Biochemist: The site on this target, a plant non-specific lipid-transfer protein 2, is a helical surface that mixes greasy side chains with amides and an arginine. How does an antibody Fv cover the former while satisfying the latter?

The target is VTCSPVQLSPCLGPINSGAPSPTTCCQKLREQRPCLCGYLKNPSLRQYVNSPNARKLASNCGVPVPQC

The starting design is VH: QVQLVQSGAEVKKPGASVKVSCKASGYTFTKYSISWVRQAPGQGIEWMGWILPFVDYANYAQKVQGRVTMTTDRSTSTAYMDLRSLRSDDTAVYYCARQLHPFFADEGEEDEDFVWGQGTTVTVSS VL: DVVMTQSPLSLPVTLGQPASISCRSSQSLDDSYGNSDLNWFQQRPGQSPRRLIYKVSNRDSGVPDRFSGSGSGTDFTLKISRVEAEDVGFYYCMQHLLFYATFGGGTKVEIK

Predicted starting complex, target first:
Amino acid sequence: VTCSPVQLSPCLGPINSGAPSPTTCCQKLREQRPCLCGYLKNPSLRQYVNSPNARKLASNCGVPVPQC
Amino acid sequence: QVQLVQSGAEVKKPGASVKVSCKASGYTFTKYSISWVRQAPGQGIEWMGWILPFVDYANYAQKVQGRVTMTTDRSTSTAYMDLRSLRSDDTAVYYCARQLHPFFADEGEEDEDFVWGQGTTVTVSS
Amino acid sequence: DVVMTQSPLSLPVTLGQPASISCRSSQSLDDSYGNSDLNWFQQRPGQSPRRLIYKVSNRDSGVPDRFSGSGSGTDFTLKISRVEAEDVGFYYCMQHLLFYATFGGGTKVEIK
């Protein structure tokens, strides 16, 4: 898979508001799973992908939270 | 050459709506966010919101939530800001601006300049 | 929402002298790495705004080195070491915390 944070853009709504995730968001999150540790190391992206709503989103999509 | 070209000046009556367009060229439209701000005569800059064209995701400033809708047309690389229920204190110059969102930045790209449209004057008077 | 308060609102200066503009936020802008997304914009009369400084202290391309930014937490400062005639105009701080942005109220710099 090509790692690209923009592919997670369908998840911005759930990350911002905690709203239910659209199917597209979960699909992209699963596709980008191998890249998540890289995103978590980026300071600008970390605030978006490591927030409480982002962790809830990962759980709701059934995507294991990586240990980086 | 990156350009943002906005639609022309508008004169409206209270209670009407206005839709300002912002046509982008010279870059990959879906890679950047478009922010909208306004500036009333003799006043400072007020952020109204931003939209991410890749997914049509928008966030609005609290003060205009409920009256503003931001959209894009990816086929024409154009962003729109629709402000409803106009009041006299909505009289302002409205600007669109392009900024690279961190989700799209490669290392080093996150330092790109803001690119601004030329502004659109909206006058609301009875 | 994050409120940005600038001072002074008007700053008359003498050519060649330093100028300093303060910006204070209602909450800390520091990220988990100690960095803040605090920006400074210049707007010359009749023109669109132009970014001068990003992430507190980084000058944008083409911005003279007489402009410098500093600060952390809730308190930030833009300095012009030697004011020139072309520096007349309005200056705004702006924060961009995750999904939302807020501008300060602006500071008018003029030659006295």

Structural biologist: We can examine that step by step, numbering each chain sequentially. All structures and effects here are computed by comparing modelled interfaces, and none is measured.

Biochemist: Light Ser36 has no steady target contact. What does Ser36→Ala do to binding?

Structural biologist: Neutral, as predicted. Alanine makes no steady contact either, so the hydroxyl seems dispensable. The starting design stays.

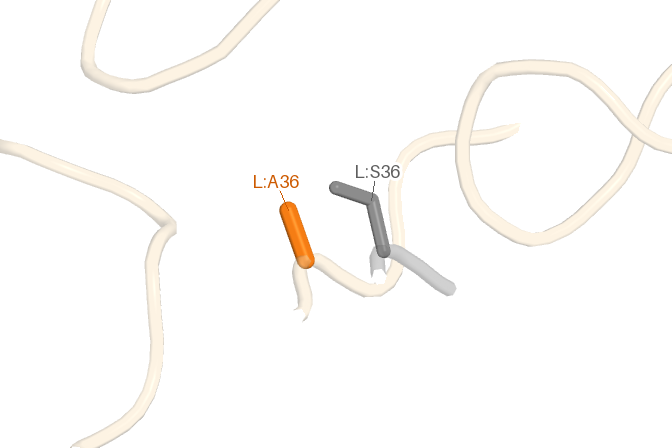
Light Ser36→Ala has no target residue near enough to draw; close-ups show old side chains in gray, new ones in orange and target residues in blue. Only one of the repeated predictions is pictured each time, with dashes for its possible hydrogen bonds; the description keeps to bonds found in a majority of the models.

Biochemist: Heavy Phe54 rests against target Val6. Does Phe54→His damage the interface?

Structural biologist: No, predicted binding holds. Histidine also rests on Val6, so a more polar ring apparently serves as well. The change isn't kept.

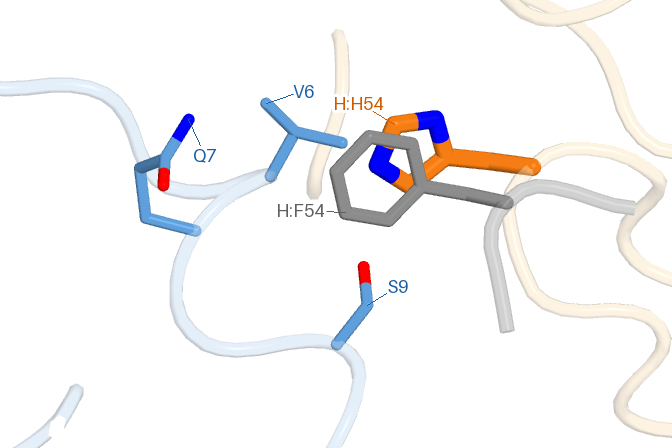
Heavy Phe54→His with target Val6, Gln7 and Ser9.

Biochemist: Heavy Phe103 contacts target Pro5, Leu12, Leu45 and Tyr48, with a backbone hydrogen bond to Val6. Light Leu98 lies against target Gln47 and Tyr48, its backbone bonding to Tyr48. Are heavy Phe103→Ile and light Leu98→Ser together likely to hurt?

Structural biologist: Yes, they likely hurt, and both are dropped. The model cannot place this variant reliably. Both changes remove hydrophobic surface, but I can't divide the blame.

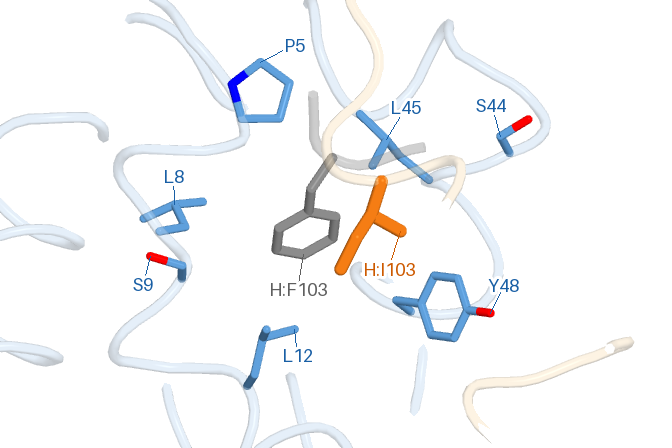
Heavy Phe103→Ile with target Pro5, Leu12, Leu45 and Tyr48.

Biochemist: Light Asn35 has no steady contact, and light Leu98 sits on target Gln47 and Tyr48. Do Asn35→Asp and Leu98→Gly weaken the interaction?

Structural biologist: No, the modelled interaction tightens, making this the best design so far. Asp35 touches target Pro43 and forms a salt bridge with Arg46, while the Gly98 backbone hydrogen-bonds to both Gln47 and Tyr48. Heavy Pro102 also reaches target Leu45, and light Ser32 bonds to target Asn50. Charge pairing and a closer backbone approach could each contribute.

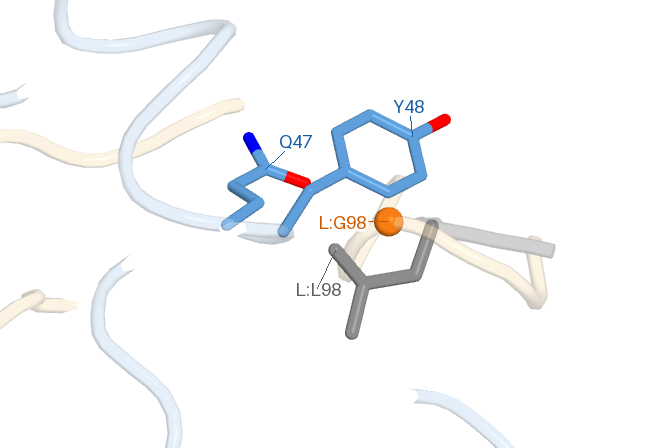
Light Leu98→Gly with target Gln47 and Tyr48.

Biochemist: Heavy Phe54 now touches target Val6 and Ser9. True or false: Phe54→Arg would outperform the best design so far.

Structural biologist: True, it is predicted to bind better, and we carry it forward. Arginine only grazes Val6, so the contacts don't explain the gain. Along with histidine, it suggests this position accepts polar side chains.

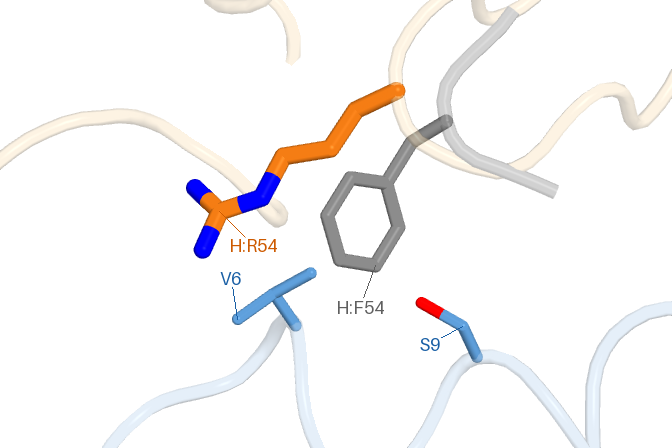
Heavy Phe54→Arg with target Val6 and Ser9.

Biochemist: Heavy Tyr57 covers target Leu12 and Gly13 and hydrogen-bonds to Asn16. Light Tyr33 leans on target Arg46, and light Asp37 brushes target Gln47. What's the effect of heavy Tyr57→Leu with light Tyr33→Glu and Asp37→Thr?

Structural biologist: Negative in the prediction, so none is kept. The new residues have much the same neighbours, but Leu57 cannot hydrogen-bond to Asn16, and Glu33 touches Arg46 without forming a salt bridge. Despite some new packing elsewhere, the bonds from light Tyr100 to Asn16 and light His96 to Gln47 also go. That thinner polar network may be the cost.

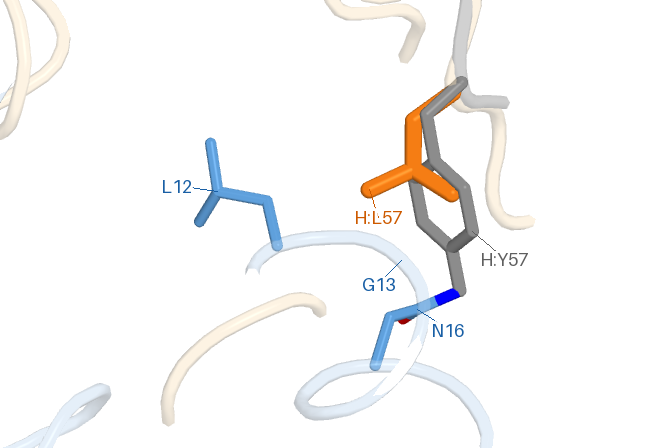
Heavy Tyr57→Leu with target Leu12, Gly13 and Asn16, the old binder laid onto the new pose.

Biochemist: Heavy Arg54 grazes target Val6, and heavy Pro102 nestles against target Ser44, Leu45 and Tyr48. Do Arg54→Leu and Pro102→Gly damage the interface?

Structural biologist: Yes, predicted binding suffers badly, and no dependable pose emerges. Glycine may loosen the loop that presents heavy Phe103, though the leucine could matter too. Both are discarded.

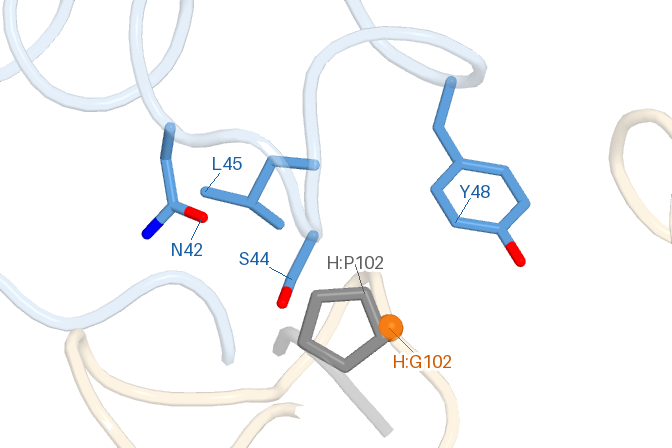
Heavy Pro102→Gly with target Ser44, Leu45 and Tyr48.

Biochemist: Is light Tyr33→Ile, replacing the ring on target Arg46, likely to hurt by itself?

Structural biologist: Yes, it likely hurts, so tyrosine stays. Isoleucine still touches Arg46, but the backbone bond from light His96 to target Gln47 disappears. Tyrosine's flat ring probably fits against arginine better than a branched chain does.

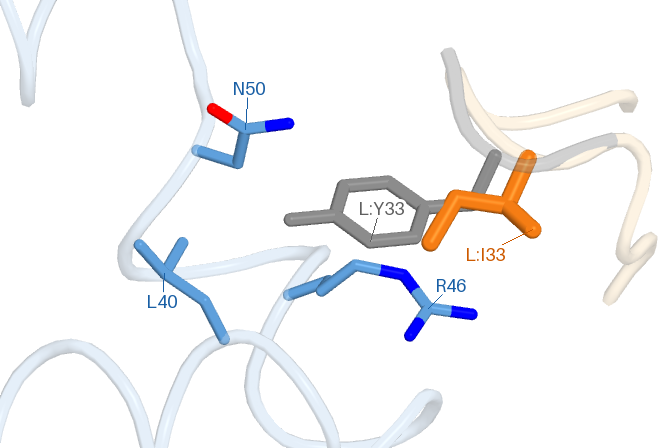
Light Tyr33→Ile with target Leu40, Arg46 and Asn50.

Biochemist: Heavy Phe104 touches target Val6, heavy Glu107 has no steady contact, and light Tyr100 touches and hydrogen-bonds to target Asn16. Do heavy Phe104→Leu, heavy Glu107→Pro and light Tyr100→Pro weaken the interaction?

Structural biologist: Yes, the modelled interaction weakens greatly, and we keep none. With no trustworthy pose, I can only suggest that two rings are missed or that the prolines distort their loops.

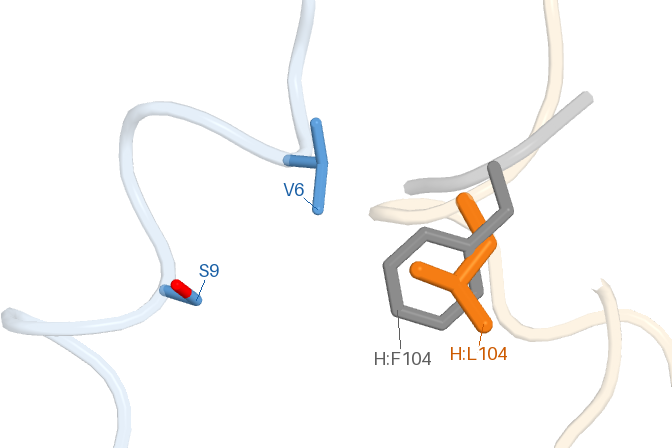
Heavy Phe104→Leu with target Val6 and Ser9.

Biochemist: Heavy Phe103 now contacts target Pro5, Val6, Leu8, Ser9, Leu12, Leu45 and Tyr48. Heavy Pro102 sits on target Ser44, Leu45 and Tyr48, and light Tyr100 bonds to target Asn16. True or false: heavy Pro102→His and Phe103→Leu with light Tyr100→Lys would outperform the best design so far.

Structural biologist: False, it is predicted to fall far short and is set aside. Its placement is uncertain. Leucine may underfill the hydrophobic pocket, but three contact residues change at once.

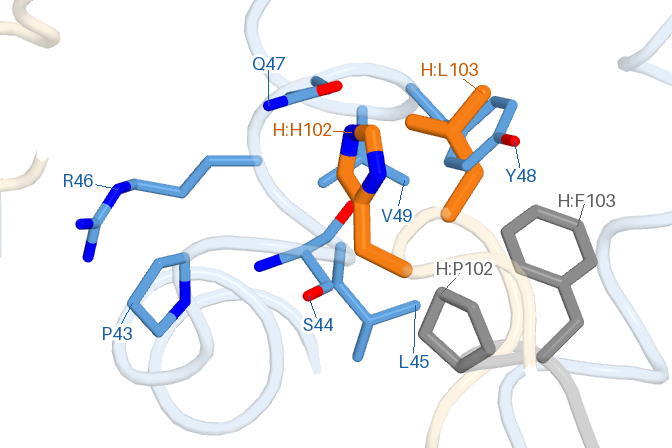
Heavy Phe103→Leu and Pro102→His with target Leu45, Arg46 and Tyr48, the variant laid onto the earlier design's pose.

Biochemist: Heavy Leu52 brushes target Leu12, heavy Phe103 occupies that pocket, and light Lys55 hydrogen-bonds to target Ser44. What's the effect of heavy Leu52→Val and Phe103→Tyr with light Lys55→Arg?

Structural biologist: Strongly negative, by prediction, so all are dropped. Val52 packs against Leu12, and Tyr103 keeps most pocket contacts, losing its packing on target Val6. Arg55 touches target Pro43 and makes no bond to Ser44. Burying a hydroxyl among hydrophobic residues could be costly, as could the lost bond.

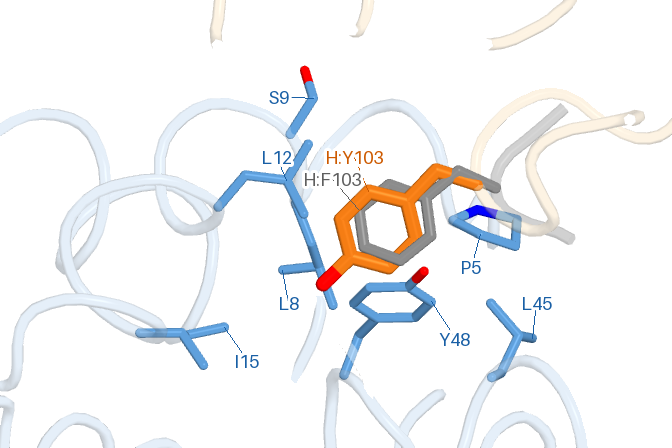
Heavy Phe103→Tyr with target Pro5, Leu8, Leu12, Leu45 and Tyr48.

Biochemist: Light Phe99 contacts target Leu12, Ile15, Asn16 and Tyr48. Does light Phe99→Val damage the interface when combined with heavy Phe103→Met in the pocket and light Lys55→Thr at target Ser44?

Structural biologist: Yes, binding is expected to suffer severely, and none carries forward. The model finds no convincing arrangement. Removing both rings from the patch around Leu12 and Tyr48 is a plausible cause, though threonine may also miss Ser44.

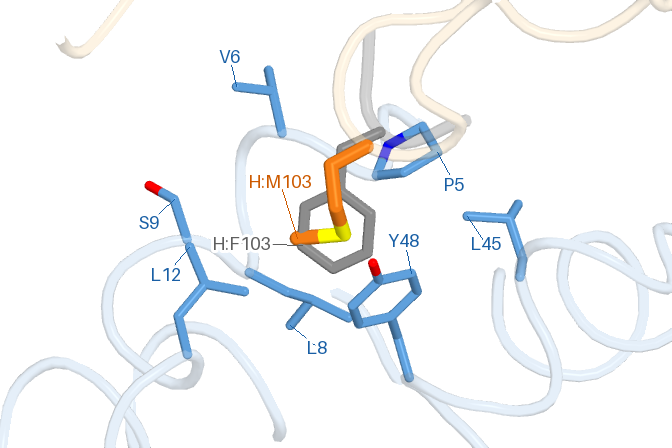
Heavy Phe103→Met with target Pro5, Val6, Leu12, Leu45 and Tyr48.

Biochemist: Heavy Tyr57 spans target Leu12, Gly13 and Asn16, and light Tyr33 meets target Arg46. Are heavy Tyr57→Asn and light Tyr33→Trp likely to hurt?

Structural biologist: Yes, they likely hurt a great deal, so both tyrosines stay. Asn57 hydrogen-bonds to Asn16 but leaves Leu12 and Gly13, while Trp33 touches Arg46 and target Leu40. Nearby packing rearranges, and heavy His101 loses its bond to target Tyr48. Tyr57 may be valuable for combining packing with hydrogen bonding, although neither of its replacements comes alone.

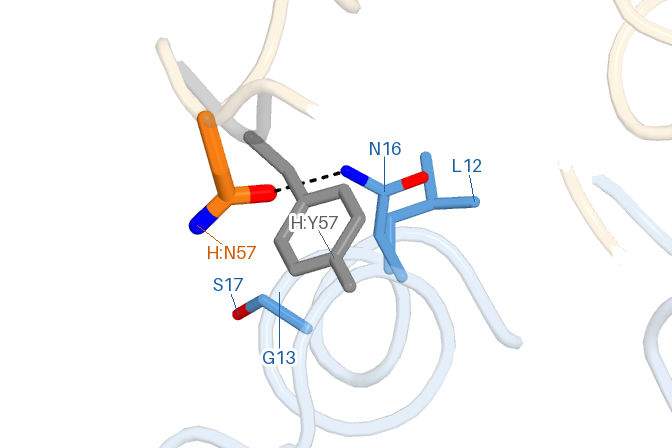
Heavy Tyr57→Asn with target Leu12, Gly13 and Asn16, the old binder laid onto the new pose.

Biochemist: Light Asp30 has no steady target contact. Does Asp30→Ser weaken the interaction?

Structural biologist: No, the predicted interaction is essentially unaffected. Serine finds no partner either, so this charge seems to contribute little. Aspartate stays.

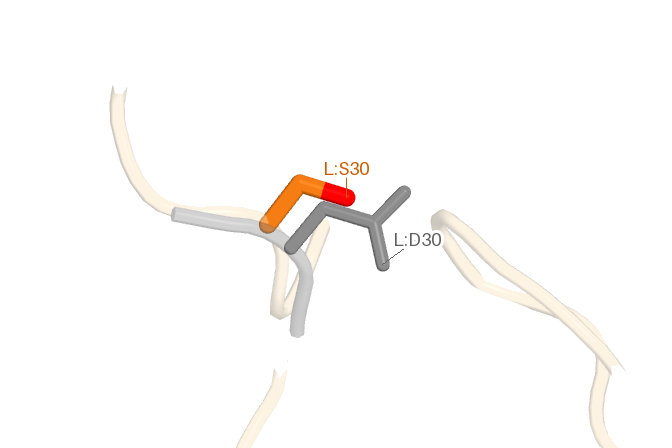
Light Asp30→Ser, with no target residue near enough to draw.

Biochemist: Light Ser36 still has no steady contact. True or false: in this background, Ser36→Ala would outperform the best design so far.

Structural biologist: False, the two about tie in the model. Alanine again appears to sit outside the interface, and serine stays.

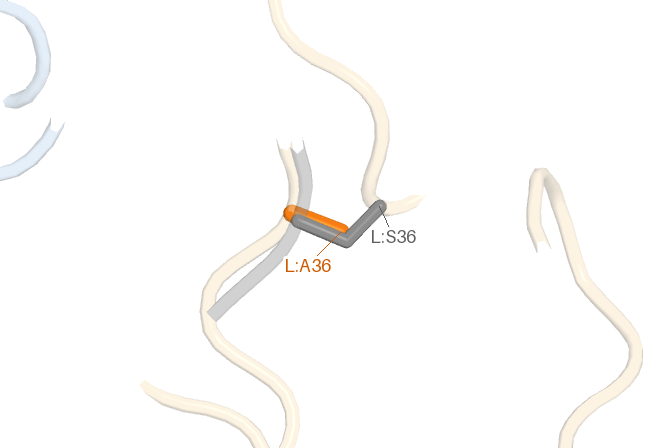
Light Ser36→Ala, with no target residue within drawing range.

Biochemist: Heavy Asn59 hydrogen-bonds to target Asn16. What's the effect of Asn59→Arg?

Structural biologist: Sharply negative, the model says, so it isn't kept. Arginine touches Asn16 without the hydrogen bond. Three heavy-chain contacts also go: Val55 with target Ser9, Tyr57 with Leu12, and Phe103 with Val6. The longer side chain probably pushes the binder out of register.

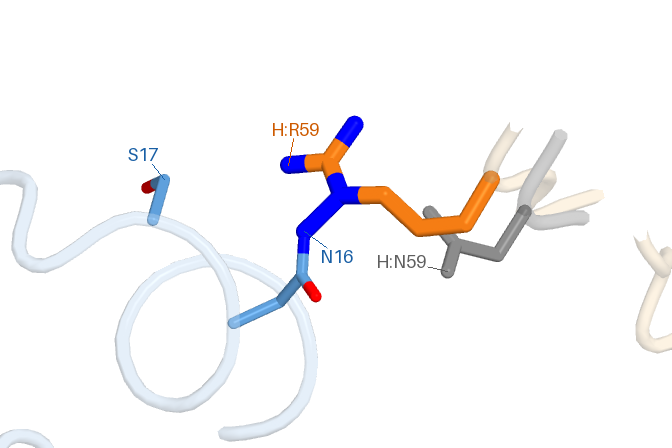
Heavy Asn59→Arg with target Asn16 and Ser17.

Biochemist: Heavy Phe103 sits among target Pro5, Leu8, Leu12, Leu45 and Tyr48. Does Phe103→Arg alone damage the interface?

Structural biologist: Yes, predicted binding suffers heavily, leaving no reliable pose, and phenylalanine stays. The pocket probably cannot accommodate a charge. Since the variants with Ile, Leu, Met or Tyr also fare poorly, shape may matter too, though those all carry other changes.

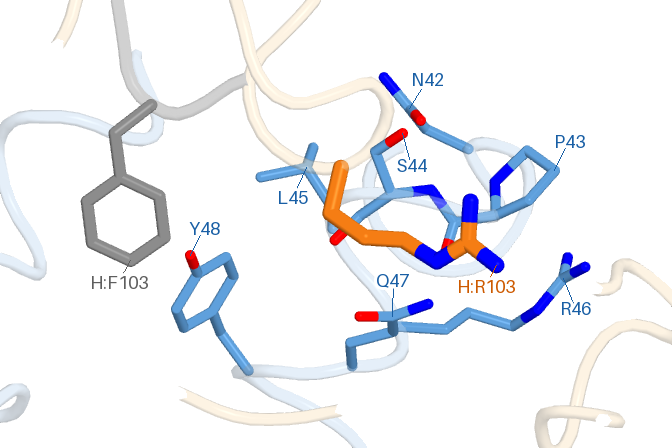
Heavy Phe103→Arg with target Leu45, Arg46 and Tyr48, the variant laid onto the earlier design's pose.

Biochemist: Heavy Asp111 and Phe114 have no steady contacts, and the backbone of light His96 bonds to target Gln47. Are heavy Asp111→Glu and Phe114→Ile with light His96→Lys likely to hurt?

Structural biologist: No, they should actually help, according to the prediction, and all are kept. Lys96 makes the same backbone bond, while Glu111 and Ile114 have no steady contact. The contacts don't explain the gain, and no single change can be credited.

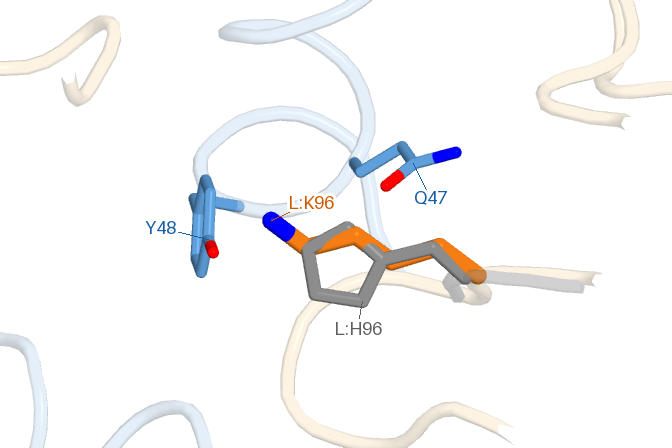
Light His96→Lys with target Gln47 and Tyr48.

Biochemist: Which design is best overall?

Structural biologist: That last one, with a confidently modelled interface and far better predicted binding than the start. It carries heavy Phe54→Arg, Asp111→Glu and Phe114→Ile, and light Asn35→Asp, His96→Lys and Leu98→Gly.

Its sequence is VH: QVQLVQSGAEVKKPGASVKVSCKASGYTFTKYSISWVRQAPGQGIEWMGWILPRVDYANYAQKVQGRVTMTTDRSTSTAYMDLRSLRSDDTAVYYCARQLHPFFADEGEEEEDIVWGQGTTVTVSS VL: DVVMTQSPLSLPVTLGQPASISCRSSQSLDDSYGDSDLNWFQQRPGQSPRRLIYKVSNRDSGVPDRFSGSGSGTDFTLKISRVEAEDVGFYYCMQKLGFYATFGGGTKVEIK

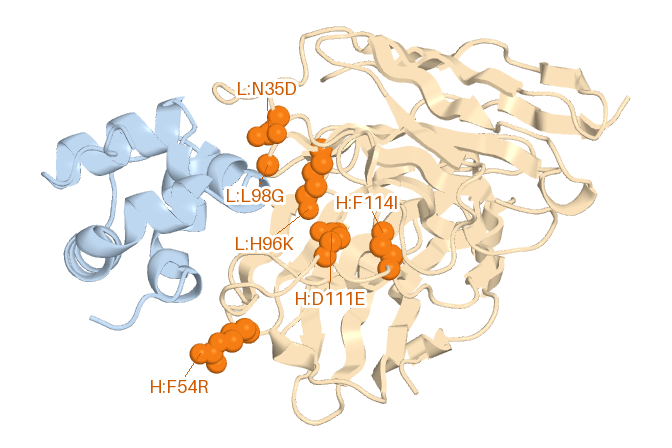
The final complex, with the target pale blue, the binder pale orange and side chains that differ from the start as orange spheres.

Biochemist: So what does this target want from a binder?

Structural biologist: The predictions favor a hydrophobic centre with well-fitted polar partners around it. Heavy Phe103 fills the pocket formed by target Pro5, Leu8, Leu12, Leu45 and Tyr48, flanked by heavy Pro102 and light Phe99. Target Asn16 takes hydrogen bonds from heavy Tyr57, the short amide of heavy Asn59, and light Tyr100. Target Arg46 pairs with the carboxylates of light Asp31 and Asp35 and lies against the ring of light Tyr33. Target Gln47 and Tyr48 bond to light-chain backbone, with glycine suiting position 98. At heavy 54, arginine is favored and a ring is unnecessary.

On their own, arginine at heavy 103 or 59 and isoleucine at light 33 are disfavored. Combined changes also argue, less directly, against replacing heavy Pro102 or trading the interface's aromatic rings for smaller side chains. Changes at light 30 and 36 offer little predicted gain.